# Designing a minibinder for a peptidase M41 domain

The target is a peptidase M41 domain-containing protein from Actinomycetota.

Target sequence: MFDEALLVALKDGRDALTMPDLRVARLEVEIGLGQPTEYPQHERIAIATHEAGHATIAWLVGEDIHLDILTIIKRKDALGLLAHSDQEERFLRSKSEILSRIQISLGGMVAEELFFGESGTGPAGDLLTATNSAVEMVGSLGLGDSLVSFRTLSNNPFSGNLAAKVLGDKSSREAVDAILLEQKLEVTRLMSANLHIVEALRDALLEREELIDDEIEDVIKAAEATRSLPQVLIDSEGANLP

Starting binder, the first baseline: SRRLPLSKGTGYRTIDMRLEDSGEATEEEKARYIDILENDFGYPPEEYDFDIKKTGNIARIEVRPKEQ

Predicted structure:
């Protein structure tokens, strides 16, 4: 601790230790054994908004999904985490079930766009996940406009090989893009109509950092109850649209 | 640690971790993911199987009780 406090003071060009230097050194030792401390506030807001976006869409469109963990506590490599319980993996999935999972994957990007006016590089993994699902719909499962299975062209089980074949075919690539654009528009519509849920989850994450099990549903249901109050009596210029 | 056993009627739990970096997960990174799940959420690898797929900066981990 003393050596760390001295290093802090020397980095600032000082030759004497202060109580702030000792507090900084203590935090560096206690929190991580050298691990990063708390995120800057603007990054915390961005992460919370993003994760709230995913959780909101999962709540709205996830018919057989239970939300289990929603957190912005940084744990080693993980900046944030969403966990949900699924029914046993089924051999038969409807087109609507696959589309709803694409929508959930797009929830973070759409939340960033609605709340910040743009989306950064953070949703790249989410977009790749959504793209892989759409590729499976078009290229393997016959749920696009074509019944051709691209798996008949290869013995390779990698989904990357399927993606290369589907996206390398102009017609199939256009079908994948159409699916993704349509689902993104629907996610935007759904989230815009349910901003109160996104805001409630974001704010709960910023305050409590982590929501487990029933806490997630409790936040959502409280937000729904508040939205149901007569807004006209409270806000003379309020929007009364759902 | 908190314990979230798989509930009745669910077949598995899907955990999406947002990561600092992209690219394929090394075996060391996978061990760290499992360490988080064991120590912070109560999924010891002695009782659970993990199917880990990293796509960009997202690690998707499917957690299933071991059959044995």
């Amino acid at each position: 601790m003393f050596d760390e406090a001295l290093l802090v003071a020397l980095k600032d060009g000082r030759d004497a230790l202060t109580m702030p230097d000792l507090r900084v050194a203590r935090l560096e030792v206690e929190i991580g054994l050298g691990q990063p401390t708390e995120y800057p506030q603007h990054e915390r807001i961005a992460i919370a908004t993003h994760e709230a976006g995913h959780a909101t869409i999962a709540w709205l469109v996830g018919e057989d999904i239970h939300l289990d963990i929603l957190t912005i506590i940084k744990r080693k490599d993980a900046l944030g985490l969403l966990a949900h319980s699924d029914q046993e993996e089924r051999f038969l999935r409807s087109k609507s079930e696959i589309l709803s999972r694409i929508q959930i994957s797009l929830g973070g990007m759409v939340a960033e766009e609605l709340f910040f006016g743009e989306s950064g590089t953070g949703p790249a993994g989410d977009l790749l996940t959504a793209t892989n699902s759409a590729v499976e719909m078009v290229g393997s499962l016959g749920l696009g406009d074509s019944l051709v299975s691209f798996r008949t062209l290869s013995n390779n089980p990698f989904s990357g090989n399927l993606a290369a074949k589907v996206l390398g075919d102009k017609s199939s690539r256009e079908a994948v893009d159409a699916i993704l654009l349509e689902q993104k528009l629907e996610v935007t519509r759904l989230m815009s109509a349910n901003l109160h849920i996104v805001e409630a989850l974001r704010d709960a994450l910023l305050e409590r950092e982590e929501l487990i099990d029933d806490e997630i549903e409790d936040v959502i249901k409280a937000a729904e109850a508040t939205r149901s109050l007569p807004q006209v009596l409270i806000d003379s210029e309020g929007a009364n649209l759902p | 640690s908190r314990r979230l056993p798989l509930s009745k009627g669910t077949g598995y739990r899907t955990i999406d971790m947002r990561l600092e970096d992209s690219g394929e997960a090394t075996e060391e990174e996978k061990a760290r993911y499992i360490d988080i799940l064991e120590n912070d959420f109560g999924y010891p690898p002695e009782e659970y199987d993990f199917d880990i797929k990293k796509t960009g900066n997202i690690a998707r981990i499917e957690v299933r009780p071991k059959e044995q």

All structures and outcomes here come from computation, and no affinity has been measured.

## Mutant 1

Binder Gly11 (loop) hydrogen-bonds to target Asp86. Arg13 (first strand) and Glu20 (loop) form salt bridges with target Asp68 and Lys74, and Phe41 (helix) rests against target Ile69, Arg75 and Leu81. What does p.Gly11Ala/p.Arg13Asn/p.Glu20Gln/p.Phe41Ile do?

Prediction: The modelled interface deteriorates sharply. Ala11 adds contact with target Glu88 and Glu89, and Asn13 bonds to Ser85, but the salt bridges vanish and Ile41 reaches only Ile69. The losses probably outweigh the gains.

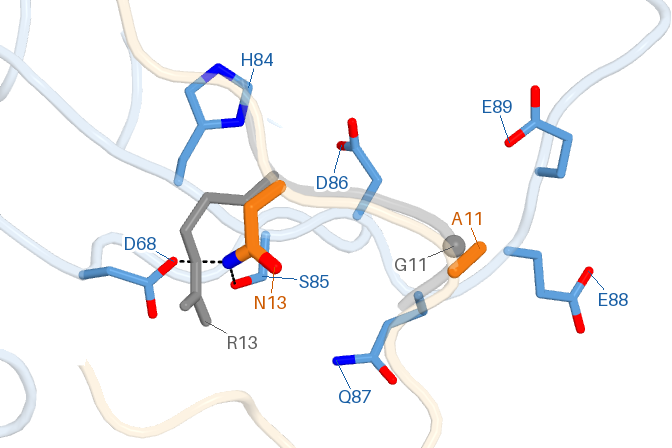
Binder p.Arg13Asn/p.Gly11Ala near target Asp68, Ser85 and Asp86, with old side chains gray, new ones orange and target residues blue. Dashes in these pictures mark polar contacts in a single prediction; the description keeps to bonds found in a majority of the models.

## Mutant 2

Binder loop residues Arg2 and Thr10 touch target Ile212 and Ser85, respectively. How does p.Arg2His/p.Thr10His/p.Arg13His/p.Phe41Val fare?

Prediction: It is predicted to bind far worse. His2 only grazes the target, while His10 meets target Gln87. His13 trades Asp68 for Ser85 and Val41 keeps only Ile69, suggesting again that lost charge pairing and bulk matter.

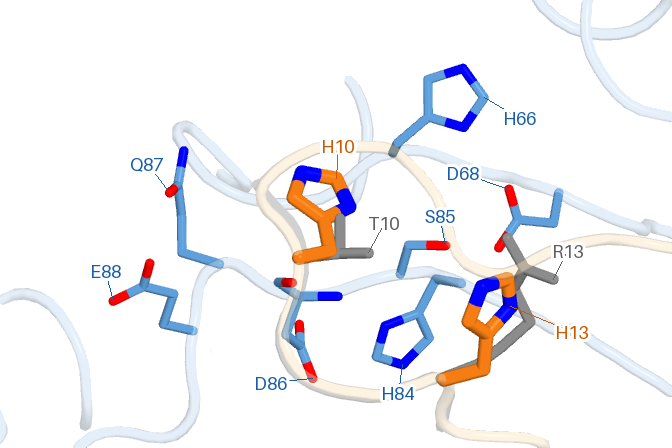
Binder p.Arg13His/p.Thr10His near target Asp68, Ser85 and Gln87.

## Mutant 3

Binder Leu4 (loop) lies against target Ile69, Ile212 and Asp213. Arg18 (first strand) hydrogen-bonds to target His50, and Ile36 (helix) touches target Arg75 and Lys76. What follows from p.Leu4Ala/p.Arg13Tyr/p.Arg18Gln/p.Ile36Pro?

Prediction: The predicted effect is strongly negative, and the binder cannot be placed reliably. Proline may disrupt the helix, but no mutation can be singled out.

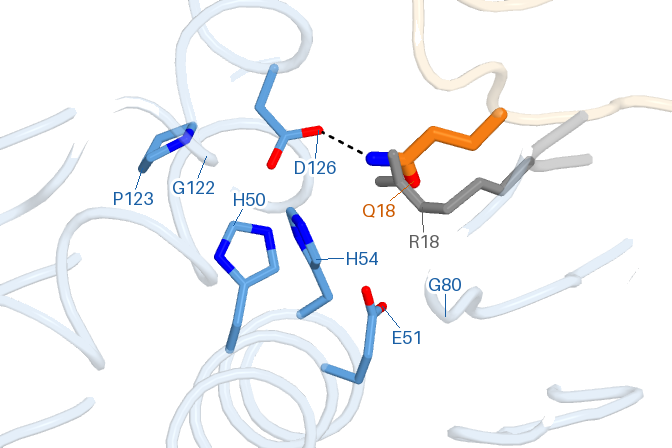
Binder p.Arg18Gln near target His50 and Glu51.

## Mutant 4

Binder Arg18 also pairs its backbone with target Leu79 and Gly80. What happens when it and Leu4 are shortened in p.Leu4Val/p.Arg18Asn?

Prediction: The pair is predicted to destabilize the complex. Asn18 keeps the backbone pairing and exchanges target His50 for a hydrogen bond to Glu51. Val4 no longer reaches target Asp213, a possible cause.

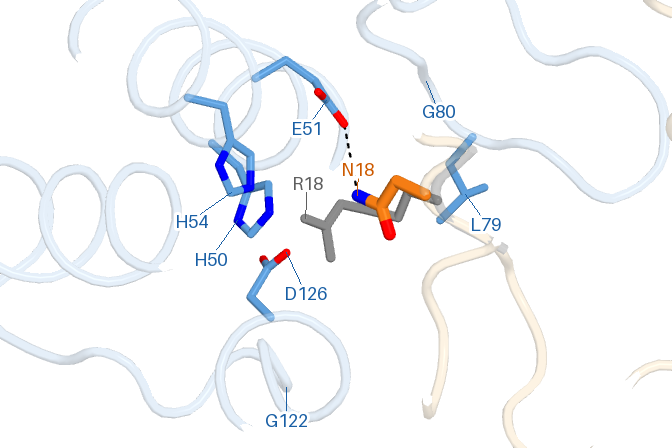
Binder p.Arg18Asn near target His50, Glu51 and Gly80.

## Mutant 5

Binder Tyr33 (helix) brushes target Asp77, and Gly56 (loop) brushes target Gly125 and Leu128. How does p.Leu4Arg/p.Arg18Lys/p.Tyr33Phe/p.Gly56Ser compare?

Prediction: The modelled interface deteriorates greatly. Arg4 gains a salt bridge to target Glu210 but leaves Ile69, and Lys18 swaps His50 for the Gly122 backbone. Phe33 has no steady partner and Ser56 stays marginal. New polar bonds may not replace leucine's hydrophobic fit.

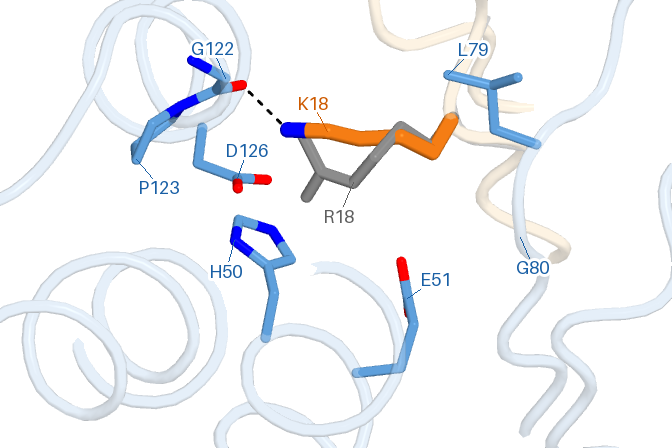
Binder p.Arg18Lys near target His50 and Gly122.

## Mutant 6

Binder Arg64, in the third strand, forms a salt bridge with target Glu89. What is the effect of p.Phe41Met/p.Arg64Glu?

Prediction: Much weaker binding is predicted. Met41 touches only target Leu81, and Glu64 has no lasting contact. Both the missing ring and the reversed charge near an acidic loop could contribute.

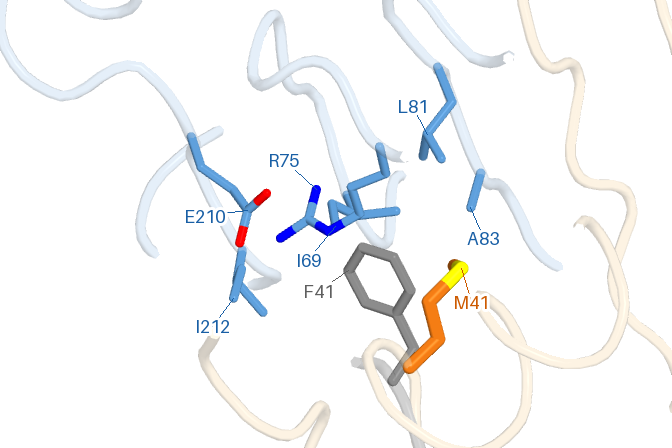
Binder p.Phe41Met near target Ile69, Arg75 and Leu81.

## Mutant 7

Binder Leu19, ending the first strand, touches target Asp77 and Ala78, beside the salt bridge from binder Glu20. Are the modest changes in p.Leu19Val/p.Glu20Gln tolerated?

Prediction: They are predicted to destabilize the complex severely. Val19 loses target Ala78, while neutral Gln20 keeps its backbone bond to Asp77 but loses Lys74. Reach and charge may both matter here.

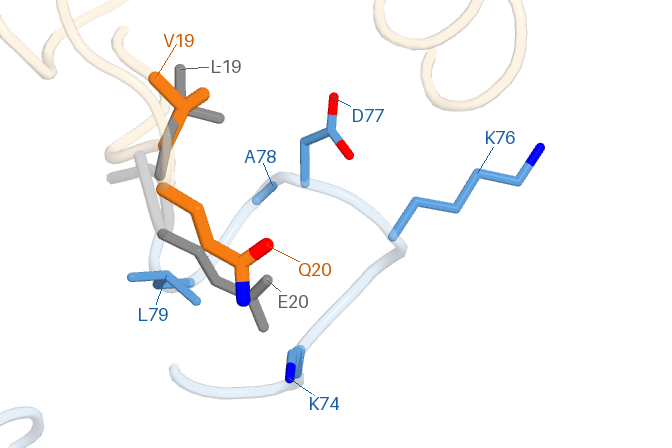
Binder p.Glu20Gln/p.Leu19Val near target Lys74, Asp77 and Ala78.

## Mutant 8

Binder Asp16, in the first strand, pairs its backbone with target Leu82. What does p.Arg2Pro/p.Asp16Phe/p.Glu20Lys/p.Phe41Leu bring?

Prediction: The predicted effect is heavily negative. Phe16 adds contact with target His84, but Pro2 disengages and Leu41 keeps only Leu81. Lys20 loses its links to target Asp77 and Lys74, plausibly repelled by the latter.

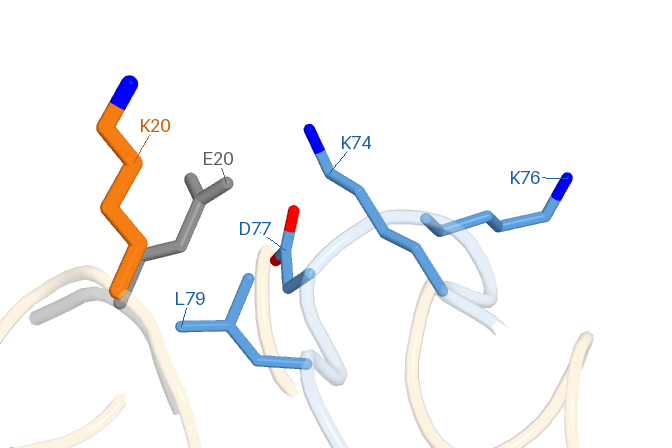
Binder p.Glu20Lys near target Lys74, Asp77 and Leu79.

## Mutant 9

Binder Met17 (first strand) nestles against target Ala78 and Leu81, while Ile36 meets target Arg75 and Lys76. How does p.Met17Ser/p.Ile36Trp fare?

Prediction: It is predicted to bind far worse, with no dependable binding arrangement. Serine may leave a hydrophobic gap, and tryptophan may crowd the target loop.

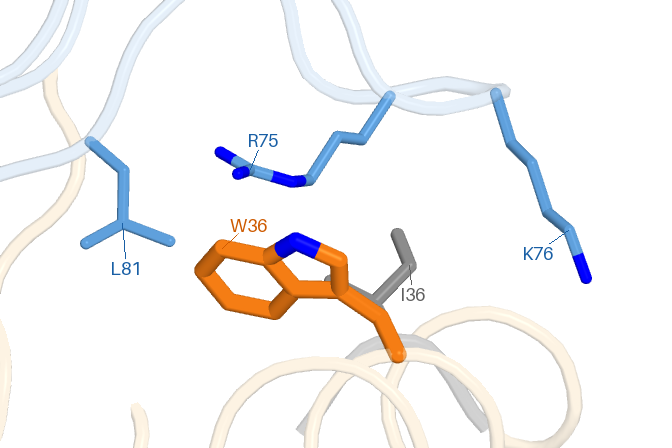
Binder p.Ile36Trp, overlaid on the baseline pose, near target Arg75, Lys76 and Leu81.

## Mutant 10

Binder Leu4 and Phe41 share target Ile69 as a partner. What happens when p.Leu4Lys/p.Phe41Gln makes both polar?

Prediction: The modelled interface deteriorates markedly. Lys4 retains only target Asp213 and Gln41 only Leu81. The surface around Ile69 seems to favor hydrophobic partners.

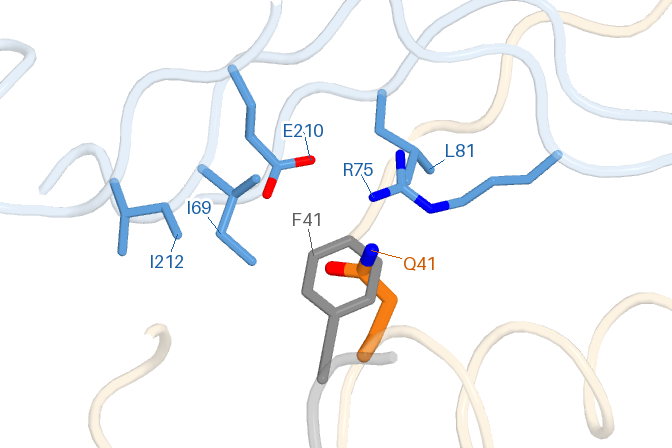
Binder p.Phe41Gln near target Ile69, Arg75 and Leu81.

## Mutant 11

Binder Thr14 (first strand) pairs with target His84, and Asp35 (helix) forms a salt bridge with target Lys76. What follows from p.Thr14His/p.Met17Gly/p.Asp35Asn/p.Phe41Met?

Prediction: A large destabilization is predicted, and the binder's position becomes uncertain. Glycine removes the side chain at 17 and could loosen the strand, though any of these mutations may contribute.

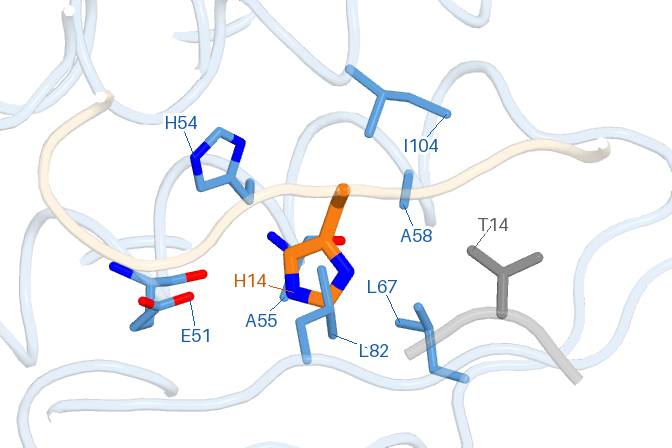
Binder p.Thr14His, overlaid on the baseline pose, near target His54, Leu67 and Leu82.

## Mutant 12

Binder Gly9 skims target Gln87, in the loop where Gly11 bonds to target Asp86. What does adding side chains with p.Gly9Leu/p.Gly11Lys do?

Prediction: This mutant is predicted to bind worse. Neither new residue holds a contact, and binder Tyr12 loses its backbone bond to target Asp86. The loop may shift without gaining anything in return.

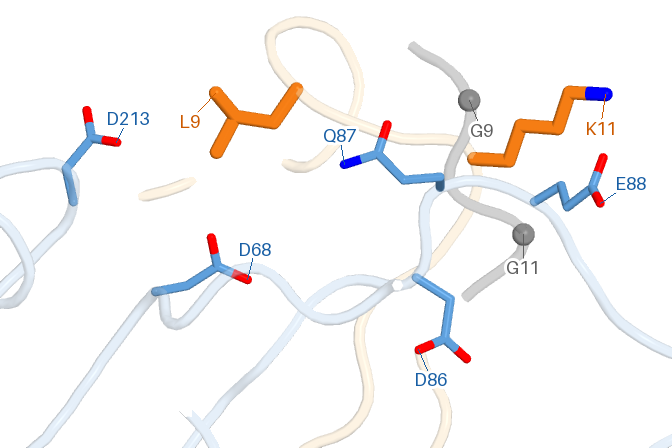
Binder p.Gly11Lys/p.Gly9Leu near target Asp86, Gln87 and Glu88.

## Mutant 13

Binder Arg32 (helix) forms a salt bridge with target Asp77, and Arg18 bonds to target His50. How does p.Arg18Asn/p.Arg32Glu compare?

Prediction: The modelled interface improves, and this mutant becomes the baseline. Asn18 hydrogen-bonds to target Glu51 and fits against Gly80. Binder Glu32, Glu20 and Asp21 now sit near the like-charged target Asp77, so charge pairing does not explain the gain. Asn18 may help, but it also appears in the unfavorable mutant 4 and is never tested alone.

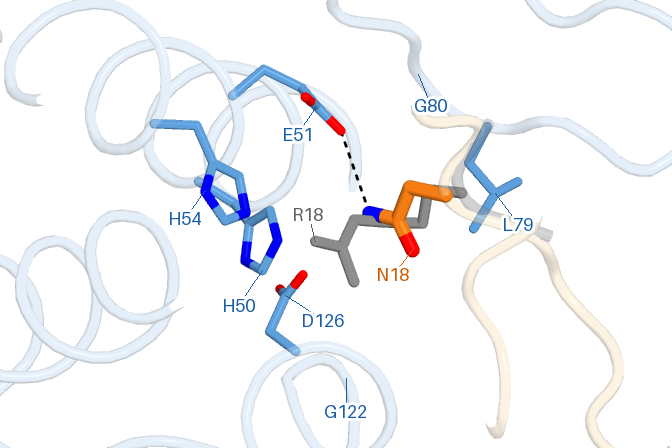
Binder p.Arg18Asn near target His50, Glu51 and Gly80.

## Mutant 14

In the new baseline, binder Asp21 (loop) lies near target Asp77, and Met17 touches target Ala78 and Leu81. What does p.Met17Ile/p.Asp21Asn do?

Prediction: The predicted effect is negative. Asn21 replaces repulsion with a hydrogen bond and Ile17 keeps the same partners, but binder Ile36 loses target Lys76. Branched isoleucine may fit less well, though the contacts leave the cause unclear.

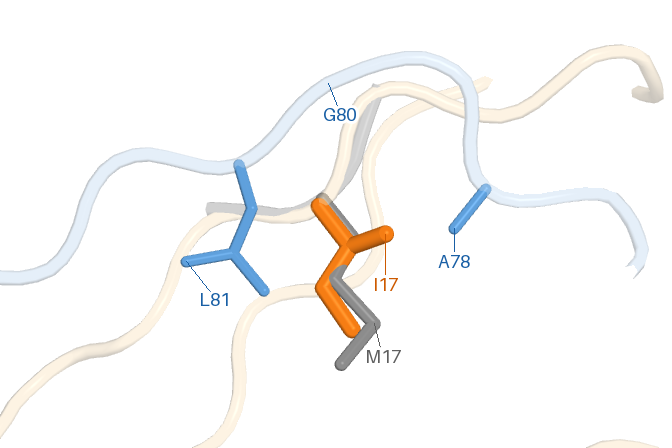
Binder p.Met17Ile near target Ala78, Gly80 and Leu81.

## Mutant 15

Binder Thr10 and Gly11 now only skim the target loop around Asp86 to Glu88. Binder Glu62 and Pro65, in the third strand, have no steady target partners. What comes of p.Thr10Ile/p.Gly11Pro/p.Glu62Lys/p.Pro65Lys?

Prediction: These mutations are predicted to stabilize the complex and are carried into the baseline. Pro11 settles against target Glu88 and Glu89, Ile10 stays peripheral, and the lysines make no lasting contact. Binder Tyr12 loses its backbone bond to target Asp86, and Phe41 loses target Leu81. Proline may stiffen the loop, and added positive charge may suit the acidic target, but neither effect is isolated.

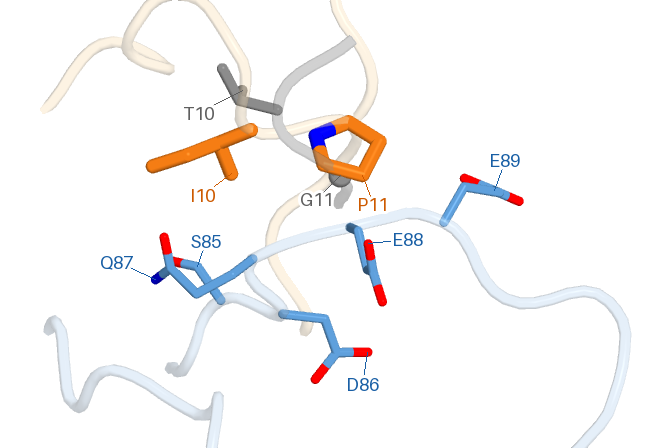
Binder p.Gly11Pro/p.Thr10Ile near target Asp86, Glu88 and Glu89.

## Mutant 16

In this baseline, binder Leu19 touches target Ala78, and Arg64 still pairs with target Glu89. How does p.Leu19Trp/p.Arg64Asn fare?

Prediction: Far weaker binding is predicted, and no trustworthy placement emerges. Tryptophan may be too large, and asparagine cannot supply the salt bridge.

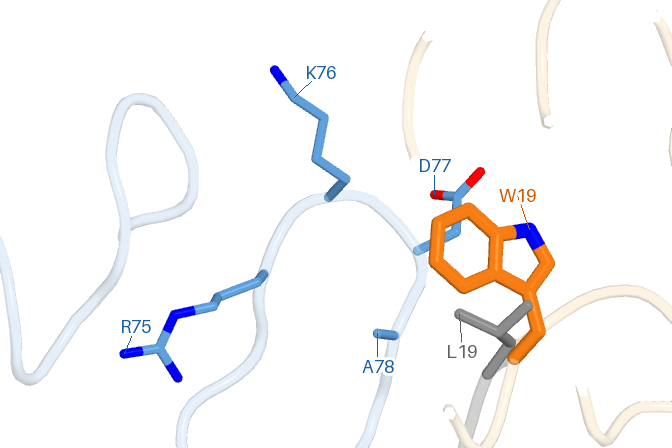
Binder p.Leu19Trp near target Asp77 and Ala78.

## Mutant 17

Binder Tyr12 (loop) hydrogen-bonds to target Asp86, and Ile36 leans on target Arg75 and Lys76. What is the effect of p.Tyr12Asn/p.Ile36Asp?

Prediction: The modelled interface deteriorates steeply. Asn12 and Asp36 make only glancing contact. Despite the nearby positive charges, aspartate forms no salt bridge, suggesting that position 36 serves by nonpolar packing.

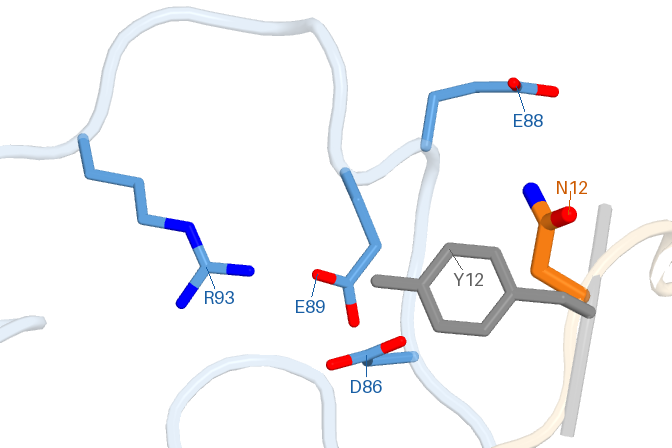
Binder p.Tyr12Asn near target Asp86, Glu88 and Glu89.

## What the target favors

The best design is mutant 15, carrying p.Thr10Ile/p.Gly11Pro/p.Arg18Asn/p.Arg32Glu/p.Glu62Lys/p.Pro65Lys. It is predicted to bind far better than the starting binder, with a confidently modelled interface.

Final sequence: SRRLPLSKGIPYRTIDMNLEDSGEATEEEKAEYIDILENDFGYPPEEYDFDIKKTGNIARIKVRKKEQ

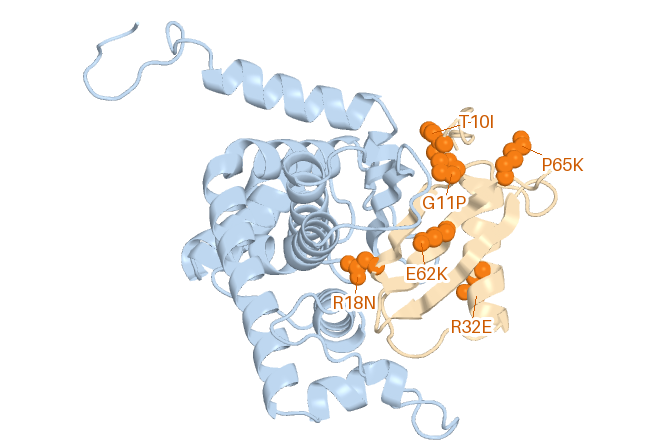
The final complex, with the target pale blue, the binder pale orange and side chains that differ from the start as orange spheres.

The predictions favor a binder strand, residues 14 to 18, whose backbone pairs with target Leu79 to His84. Hydrophobic binder side chains surround it: Leu4 and aromatic Phe41 at target Ile69, Ile15 and Met17 at Leu81, Leu19 at Ala78, and Ile36 along Arg75 and Lys76.

They also favor keeping binder Arg13 and Arg64 opposite target Asp68 and Glu89, acidic Glu20 opposite Lys74, and Tyr12 at Asp86. Binder Asn18 near target Glu51 and Pro11 near Glu88 and Glu89 belong to improved combinations, while the salt bridge from binder Arg32 to target Asp77 appears dispensable.

The predictions argue against shrinking the hydrophobic anchors or making them polar, placing tryptophan at binder positions 19 or 36, and removing the favored charge pairs. Because every mutant combines mutations, these preferences remain inferences.